# Redesigning a minibinder against single-stranded DNA-binding protein

The target is single-stranded DNA-binding protein from Burkholderiales.

Target sequence: MASVNKVILVGNLGRDPETRFAPSGSAICNITLATSRNWKDKSSGEKREETEWHRVVFYDKLAEIAGEYLKKGRPVYVEGRLKTRKWTDKDGVEKYTTEIIAEEMQLLGGRDGGGGGGADDEGYSRNREADSGRAPSRPAPSRAPAAAASKPASDFSDMDDDIPF

Starting binder: SKRLKRIIKEEVEDYFNDLQRAFYRATYRYYKRLKAAGKISSKEFAEYMNKDLREFRKMKREMEKEIFEIVDKIFDAQ

This is the structural model for those sequences.
Amino acid sequence: MASVNKVILVGNLGRDPETRFAPSGSAICNITLATSRNWKDKSSGEKREETEWHRVVFYDKLAEIAGEYLKKGRPVYVEGRLKTRKWTDKDGVEKYTTEIIAEEMQLLGGRDGGGGGGADDEGYSRNREADSGRAPSRPAPSRAPAAAASKPASDFSDMDDDIPF
Amino acid sequence: SKRLKRIIKEEVEDYFNDLQRAFYRATYRYYKRLKAAGKISSKEFAEYMNKDLREFRKMKREMEKEIFEIVDKIFDAQ
């Protein structure tokens, strides 16, 4: 049986990441990620915008990187898979939350930002005197060891009862 | 104006978020060293990290709330 469970997102964090650690010492990091679509309404000609919020969970090494380097407003690329978890709220009602389990992540938005294809050297780079490290570790998606992240199992027992909506 | 109040609150929140990240990096580095030196277990590492981060987040929320109330009073009195 062939199947695919793949999600690819490019968006901005809605708030700073929250990191915590399982009893094993393994990191778990949660972010909220906003994506928007824009289109023009054919009948009215009005520009429209729709924003979707995603819950993204990082484990292990990816969680350490995410928790250390991501911040509110920062753009990020995420690949992963959907995972729905069941939990019981304080009133005994069963609830379902769908999250994206990250398998790859790339920090975006370098100093020049850009989706620009051209390497454009701006003439303003006047403050280079302290700026010798040009090989910032540009976020590379490479930690994607083809490896799927481990299942989040019981180590993820701190449920978030106020699922943001 | 109401727009200025919003801008101020956003700047305050950004400042506290920066502090939270600095706190995270410092505590992570410290406990990671203790764990690598065998002075704490992986379980203790997790417990200390989670406690310190939780307490910092609580303090951050409380301080933000107090500051936002002051900002509201200043600009709502105008």

All structures and outcomes here are computational predictions of the interface, not measurements.

## Round 1

The starting binder is the first template, the design to be edited until another outperforms it. It receives p.Glu10Arg, at a position without stable contact, and p.Arg57Tyr, where arginine grazes target Glu18 and Thr19. Following these swaps, predicted binding is reduced. Tyr57 only brushes target Thr19, while binder Lys32 gains a salt bridge to target Glu64, so the contacts offer no clear explanation.

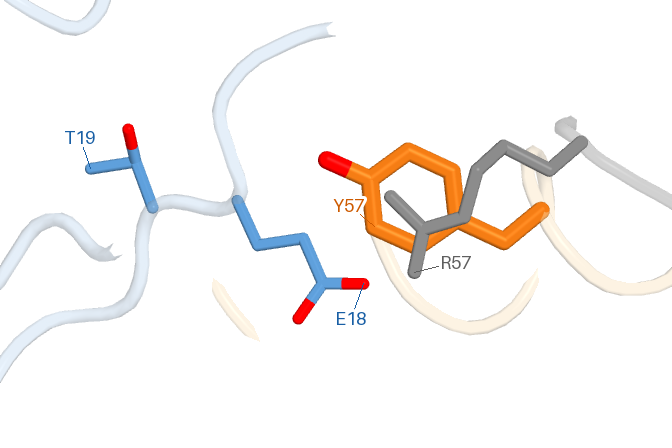
Binder p.Arg57Tyr near target Glu18 and Thr19, with the old side chain gray, the new one orange and target residues blue. Dashes in these pictures mark polar contacts in a single prediction; the description keeps to bonds found in a majority of the models.

## Round 2

The swaps are p.Asn17Lys, p.Arg21Glu, p.Tyr24Gln and p.Ala46Trp. Binder Asn17 and Arg21 meet target Asp16, while binder Tyr24 and Ala46 touch target Phe21. Once these are introduced, the design becomes a far weaker binder in the model. No reliable pose emerges; possibly Glu21 repels target Asp16, or the tryptophan is too bulky.

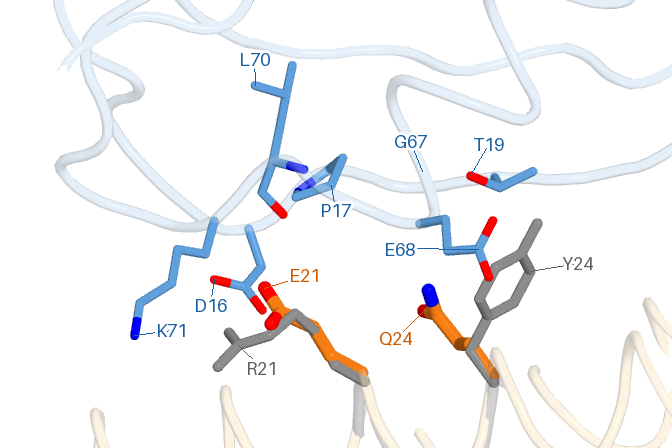
Binder p.Tyr24Gln and p.Arg21Glu, overlaid on the template's pose, near target Asp16, Thr19 and Lys71.

## Round 3

Here p.Asn17Ser shortens a neighbor of target Asp16, and p.Tyr24Phe alters the ring against target Thr19, Phe21 and Gly67. Carrying both, the binder is predicted to bind far worse than the template. Its placement is uncertain, perhaps because position 24 loses its polar tip.

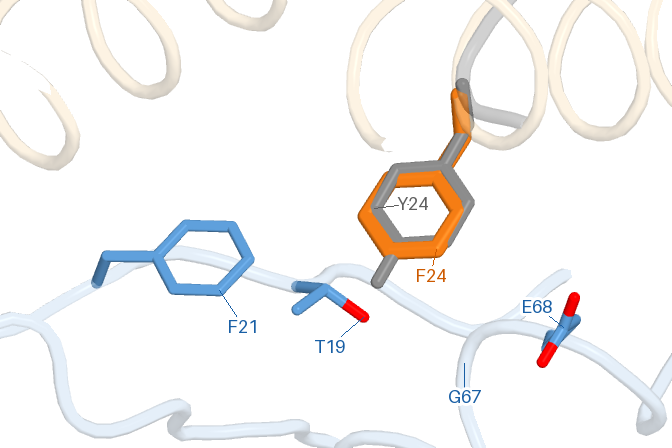
Binder p.Tyr24Phe, overlaid on the template's pose, near target Thr19, Phe21 and Gly67.

## Round 4

This round combines p.Glu13Arg, p.Tyr28Arg, p.Ala46Gln and p.Leu53Asn. Binder Glu13 forms a salt bridge with target Lys72, and the others border target Phe21. Following the swaps, predicted binding is sharply reduced. The binder cannot be placed reliably, plausibly because a charge is reversed and polar groups now surround a hydrophobic ring.

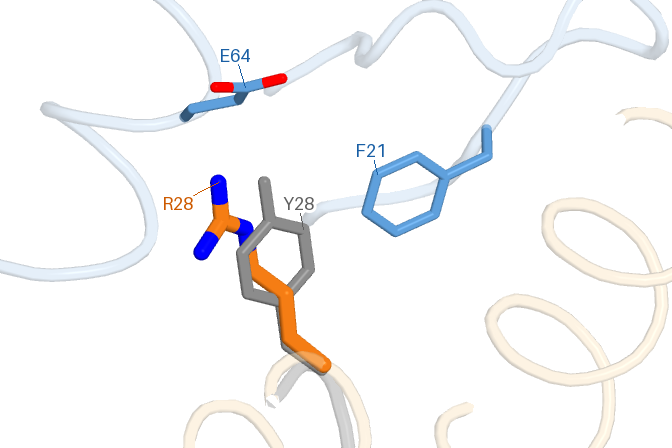
Binder p.Tyr28Arg, overlaid on the template's pose, near target Phe21 and Glu64.

## Round 5

The swaps p.Glu13Leu, p.Asn17Leu, p.Tyr24Gln and p.Ser42Gln replace neighbors of target Lys72, Asp16, Phe21 and Ser24, respectively. Once they are introduced, the modelled binder is neither appreciably tighter nor weaker. The pose shifts and the bridges to target Lys72 and Asp16 disappear. New links may compensate: binder Asp14 pairs with target Lys71, and binder Gln42 hydrogen-bonds to the backbone of target Ser24.

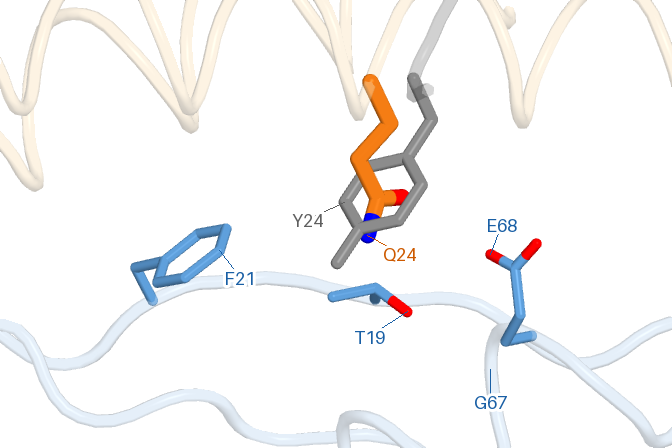
Binder p.Tyr24Gln near target Thr19, Phe21 and Gly67.

## Round 6

The same positions, with the same original neighbors, receive p.Glu13Thr, p.Asn17Ser, p.Tyr24Phe and p.Ser42Lys. Carrying these, the binder is expected to bind much worse than the template. As in round 3, no trustworthy pose appears, casting suspicion on the shared swaps at 17 and 24.

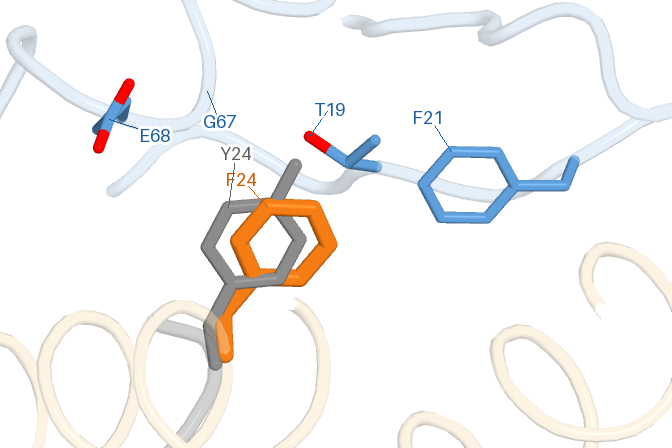
Binder p.Tyr24Phe, overlaid on the template's pose, near target Thr19, Phe21 and Glu68.

## Round 7

The pair p.Ser42Lys and p.Arg57Tyr changes residues that skim the target, the first at Pro23 to Gly25, the second at Glu18 and Thr19. Following these swaps, computed binding is greatly reduced. Binder Lys42 stays peripheral and Tyr57 settles against target Glu18, which leaves the drop unexplained.

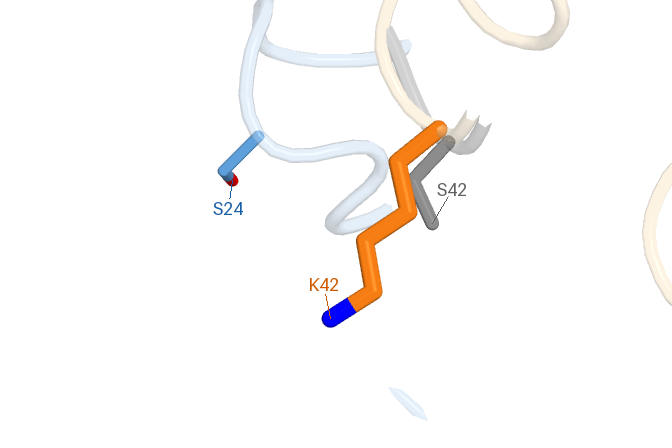
Binder p.Ser42Lys near target Ser24.

## Round 8

Now p.Asn17Ser, where asparagine touches target Asp16, accompanies p.Ser42Lys, where serine skims the target's Ser24 loop. Once both are introduced, the design becomes a tighter predicted binder and the new template. In a shifted pose, Ser17 hydrogen-bonds to target Asp16 and Lys42 rests against target Ser24. Binder Asp14 and Asp18 both pair with target Lys71, perhaps outweighing the salt bridge that binder Arg21 loses.

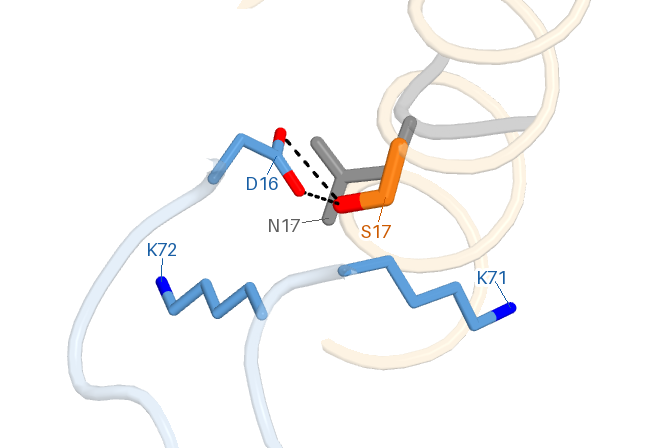
Binder p.Asn17Ser near target Asp16, Lys71 and Lys72.

## Round 9

The swap p.Glu13Ala replaces the partner of target Lys72, while p.Asn50Tyr replaces an amide bonded to the backbone of target Phe21. Carrying them, the binder is predicted to bind far worse than the template. No dependable pose results; alanine cannot form the salt bridge, and tyrosine may be too large beside the backbone.

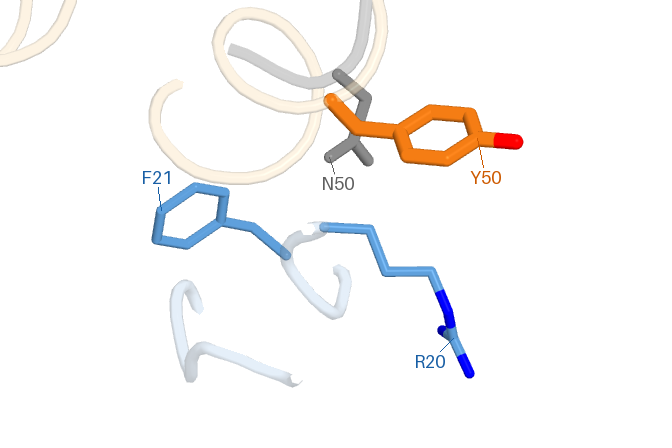
Binder p.Asn50Tyr, overlaid on the template's pose, near target Arg20 and Phe21.

## Round 10

Next come p.Tyr24Arg, p.Tyr31Phe, p.Lys43Val and p.Arg57Lys. Tyr24 spans target Thr19, Phe21, Gly67 and Glu68; binder Tyr31 has no lasting partner, Lys43 grazes target Pro23, and Arg57 touches target Glu18. Following the swaps, predicted binding is reduced. Arg24 bonds to the backbone of target Thr19, and Lys57 pairs with target Glu18 and Asp160. However, the binder moves and its Glu13 salt bridge and Ser17 hydrogen bond break, possibly at greater cost.

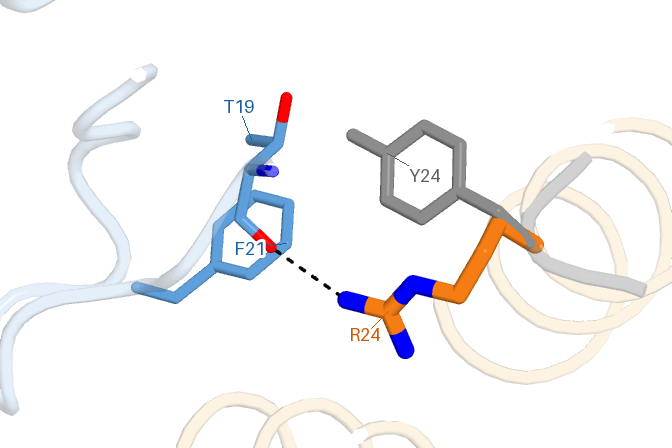
Binder p.Tyr24Arg near target Thr19 and Phe21.

## Round 11

Here p.Glu13Ala, at the bridge to target Lys72, joins p.Arg33Asn, which lies outside the interface. Once they are introduced, the modelled binder becomes much weaker. Neither new residue engages the target, and binder Tyr28 leaves target Glu64 as the pose moves. Losing the bridge without compensation is a likely contributor.

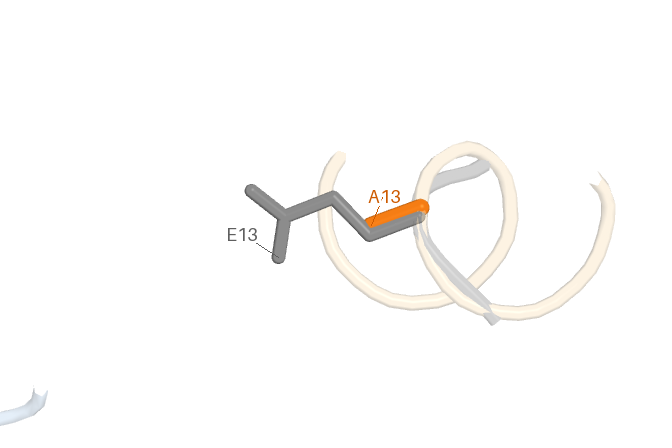
Binder p.Glu13Ala, with no target residue near enough to draw.

## Round 12

The swaps are p.Arg33Trp, outside the interface, and p.Ala46Val, where alanine meets target Phe21. Carrying both, the binder is computed to bind far worse than the template. Val46 additionally reaches target Ala22 and Pro23, but the pose shifts, suggesting crowding rather than a better fit.

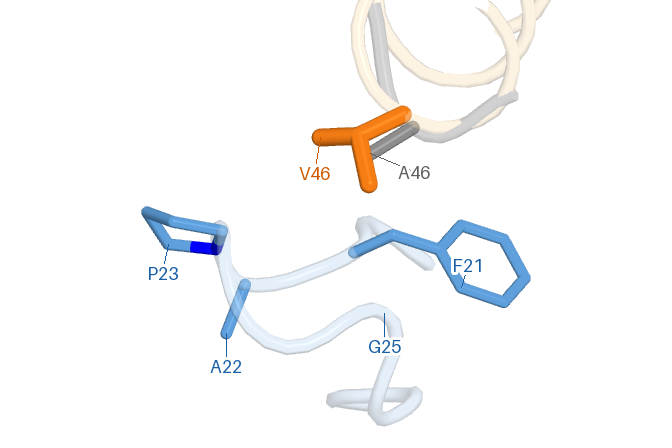
Binder p.Ala46Val near target Phe21, Ala22 and Pro23.

## Round 13

This round makes p.Asp14Ser, p.Ser17Thr, p.Tyr30Phe and p.Lys43Phe. Asp14 pairs with target Lys71, Ser17 bonds to target Asp16, Tyr30 has no stable contact, and Lys43 grazes target Pro23. Following the swaps, predicted binding is reduced. Thr17 keeps the hydrogen bond and Phe43 leans on target Pro23. The cost probably lies in the lost Asp14 bridge, or in binder Tyr24 leaving target Phe21.

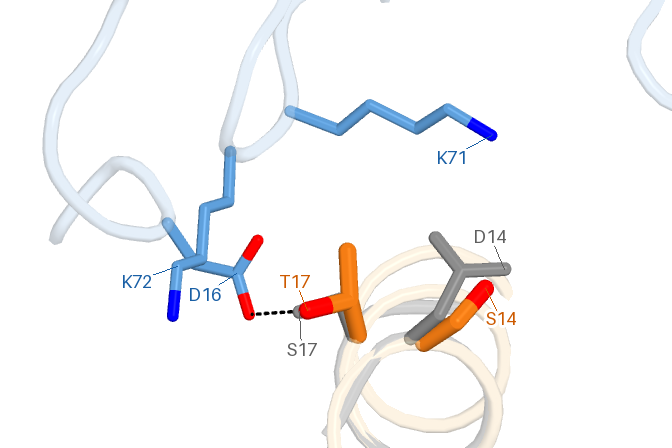
Binder p.Ser17Thr and p.Asp14Ser near target Asp16, Lys71 and Lys72.

## Round 14

The swaps are p.Arg21Met, p.Tyr28Leu, p.Lys32Arg and p.Arg57Tyr. Arg21 contacts target Glu68 and Lys71; Tyr28 meets target Phe21 and Glu64; Lys32 has no stable partner; Arg57 touches target Glu18. Once these are introduced, the design becomes a tighter predicted binder and the new template.

In the adjusted pose, Met21 lies against target Tyr69 and Lys71, possibly relieving repulsion from that lysine, and Leu28 meets target Phe21 and Glu68. Arg32 pairs with target Glu64, despite target Lys61 nearby, and Tyr57 hydrogen-bonds to the backbone of target Thr19. No single swap can take the credit.

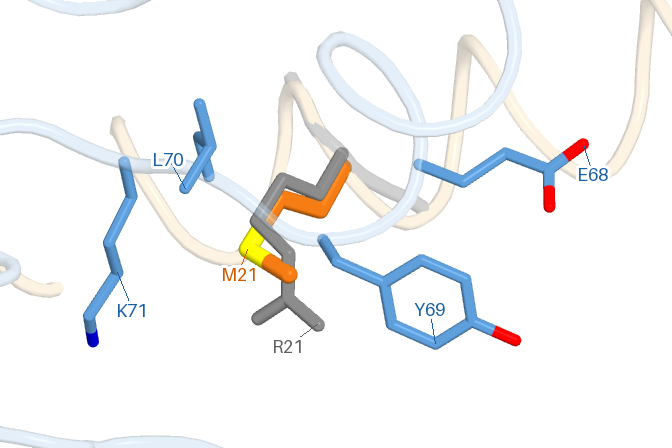
Binder p.Arg21Met near target Glu68, Tyr69 and Lys71.

## Round 15

Here p.Arg25Gly removes a side chain bonded to the backbone of target Glu68, and p.Leu53Asn replaces one resting on target Thr19 and Phe21. Carrying both, the binder is expected to bind worse than the template. Neither replacement holds a contact, a likely cause, and glycine may also loosen the helix.

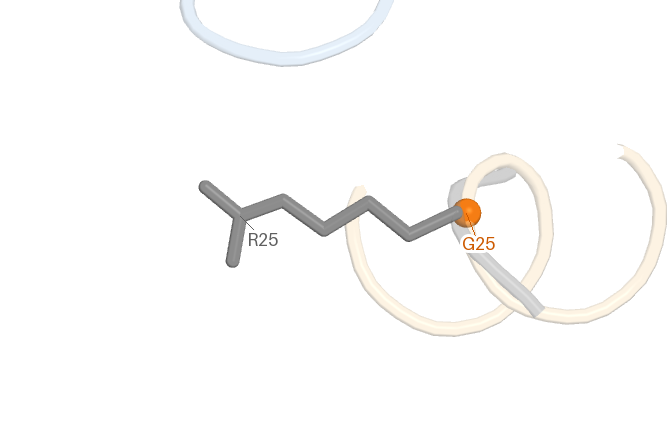
Binder p.Arg25Gly, with no target residue near enough to draw.

## Round 16

The swap p.Arg32His changes the partner of target Glu64, and p.Asn50Asp changes a neighbor of target Arg20 and Phe21. Following both, predicted binding is essentially unaltered. His32 hydrogen-bonds to target Glu64, and Asp50 keeps its backbone bond while pairing with target Arg20. That gain may be offset as binder Tyr24 and Leu28 leave target Phe21.

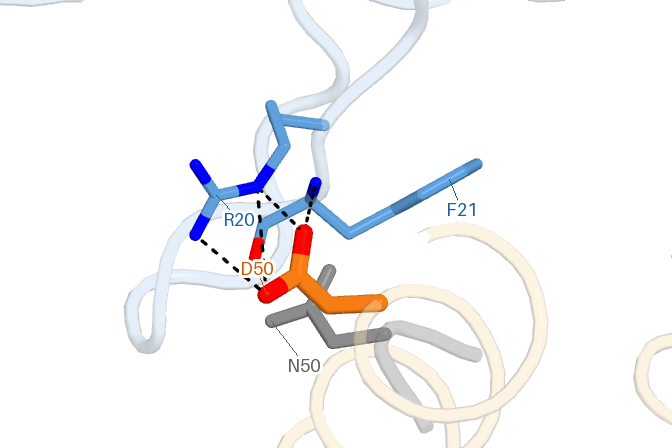
Binder p.Asn50Asp near target Arg20 and Phe21.

## Round 17

Next are p.Met21Gln, where methionine touches target Tyr69 and Lys71, and p.Lys43Val, where lysine grazes target Pro23. Once they are introduced, the modelled binder is about as tight as before. Gln21 still touches target Lys71 and bonds to the backbone of target Tyr69, suggesting that either neutral side chain serves.

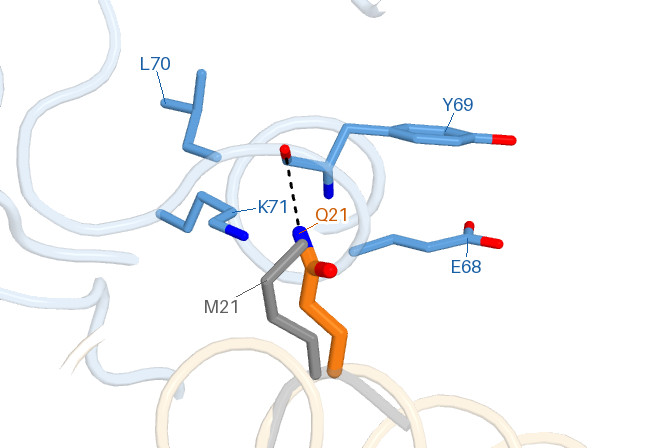
Binder p.Met21Gln near target Glu68, Tyr69 and Lys71.

## Round 18

The swaps p.Glu13Asn, p.Ala46Gln, p.Leu53Met and p.Tyr57His replace residues contacting target Lys72, Pro23, Phe21 and Glu18, respectively. Carrying them, the binder is predicted to bind far worse than the template. Its position cannot be modelled reliably; the missing charge at 13 and added bulk at 46 are plausible causes.

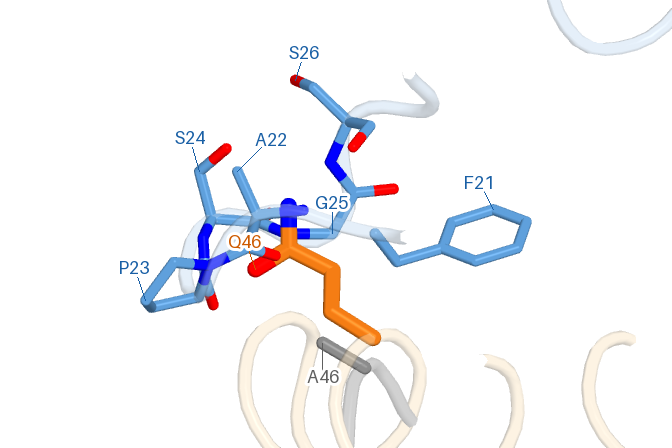
Binder p.Ala46Gln, overlaid on the template's pose, near target Phe21, Ala22 and Pro23.

## What the target wants from a binder

The best predicted design comes from round 14 and carries p.Asn17Ser, p.Arg21Met, p.Tyr28Leu, p.Lys32Arg, p.Ser42Lys and p.Arg57Tyr.

Final binder: SKRLKRIIKEEVEDYFSDLQMAFYRATLRYYRRLKAAGKISKKEFAEYMNKDLREFYKMKREMEKEIFEIVDKIFDAQ

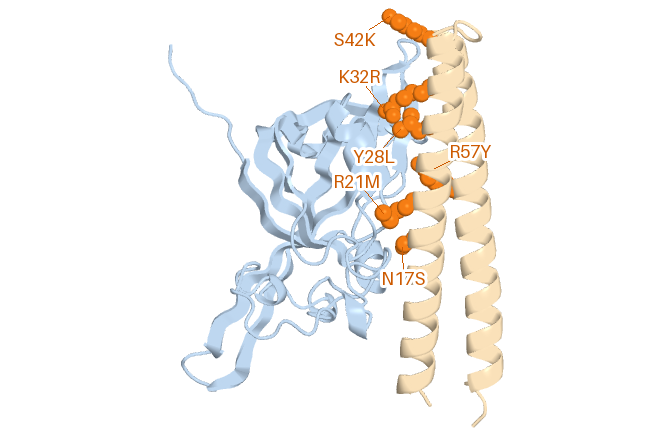
The final complex, with the target pale blue, the binder pale orange and side chains that differ from the start as orange spheres.

The predictions favor a largely hydrophobic cradle for target Phe21, built from binder Tyr24, Leu28, Phe45, Ala46, Met49 and Leu53. Around it, binder Gln20, Arg25, Asn50 and Tyr57 hydrogen-bond to the target's backbone.

They also favor complementary chemistry along the binder's first helix: acids at 13, 14 and 18 for target Lys71 and Lys72, a small hydroxyl residue at 17 for target Asp16, neutral methionine or glutamine at 21, and a hydrogen-bond donor at 32 for target Glu64.

The modelled results argue against enlarging binder Ala46, placing phenylalanine at 24 or asparagine at 53, and removing those acids without compensation. These remain inferences from grouped swaps, and context matters: p.Ser42Lys and p.Arg57Tyr fare badly together on the starting binder, yet both belong to the best design.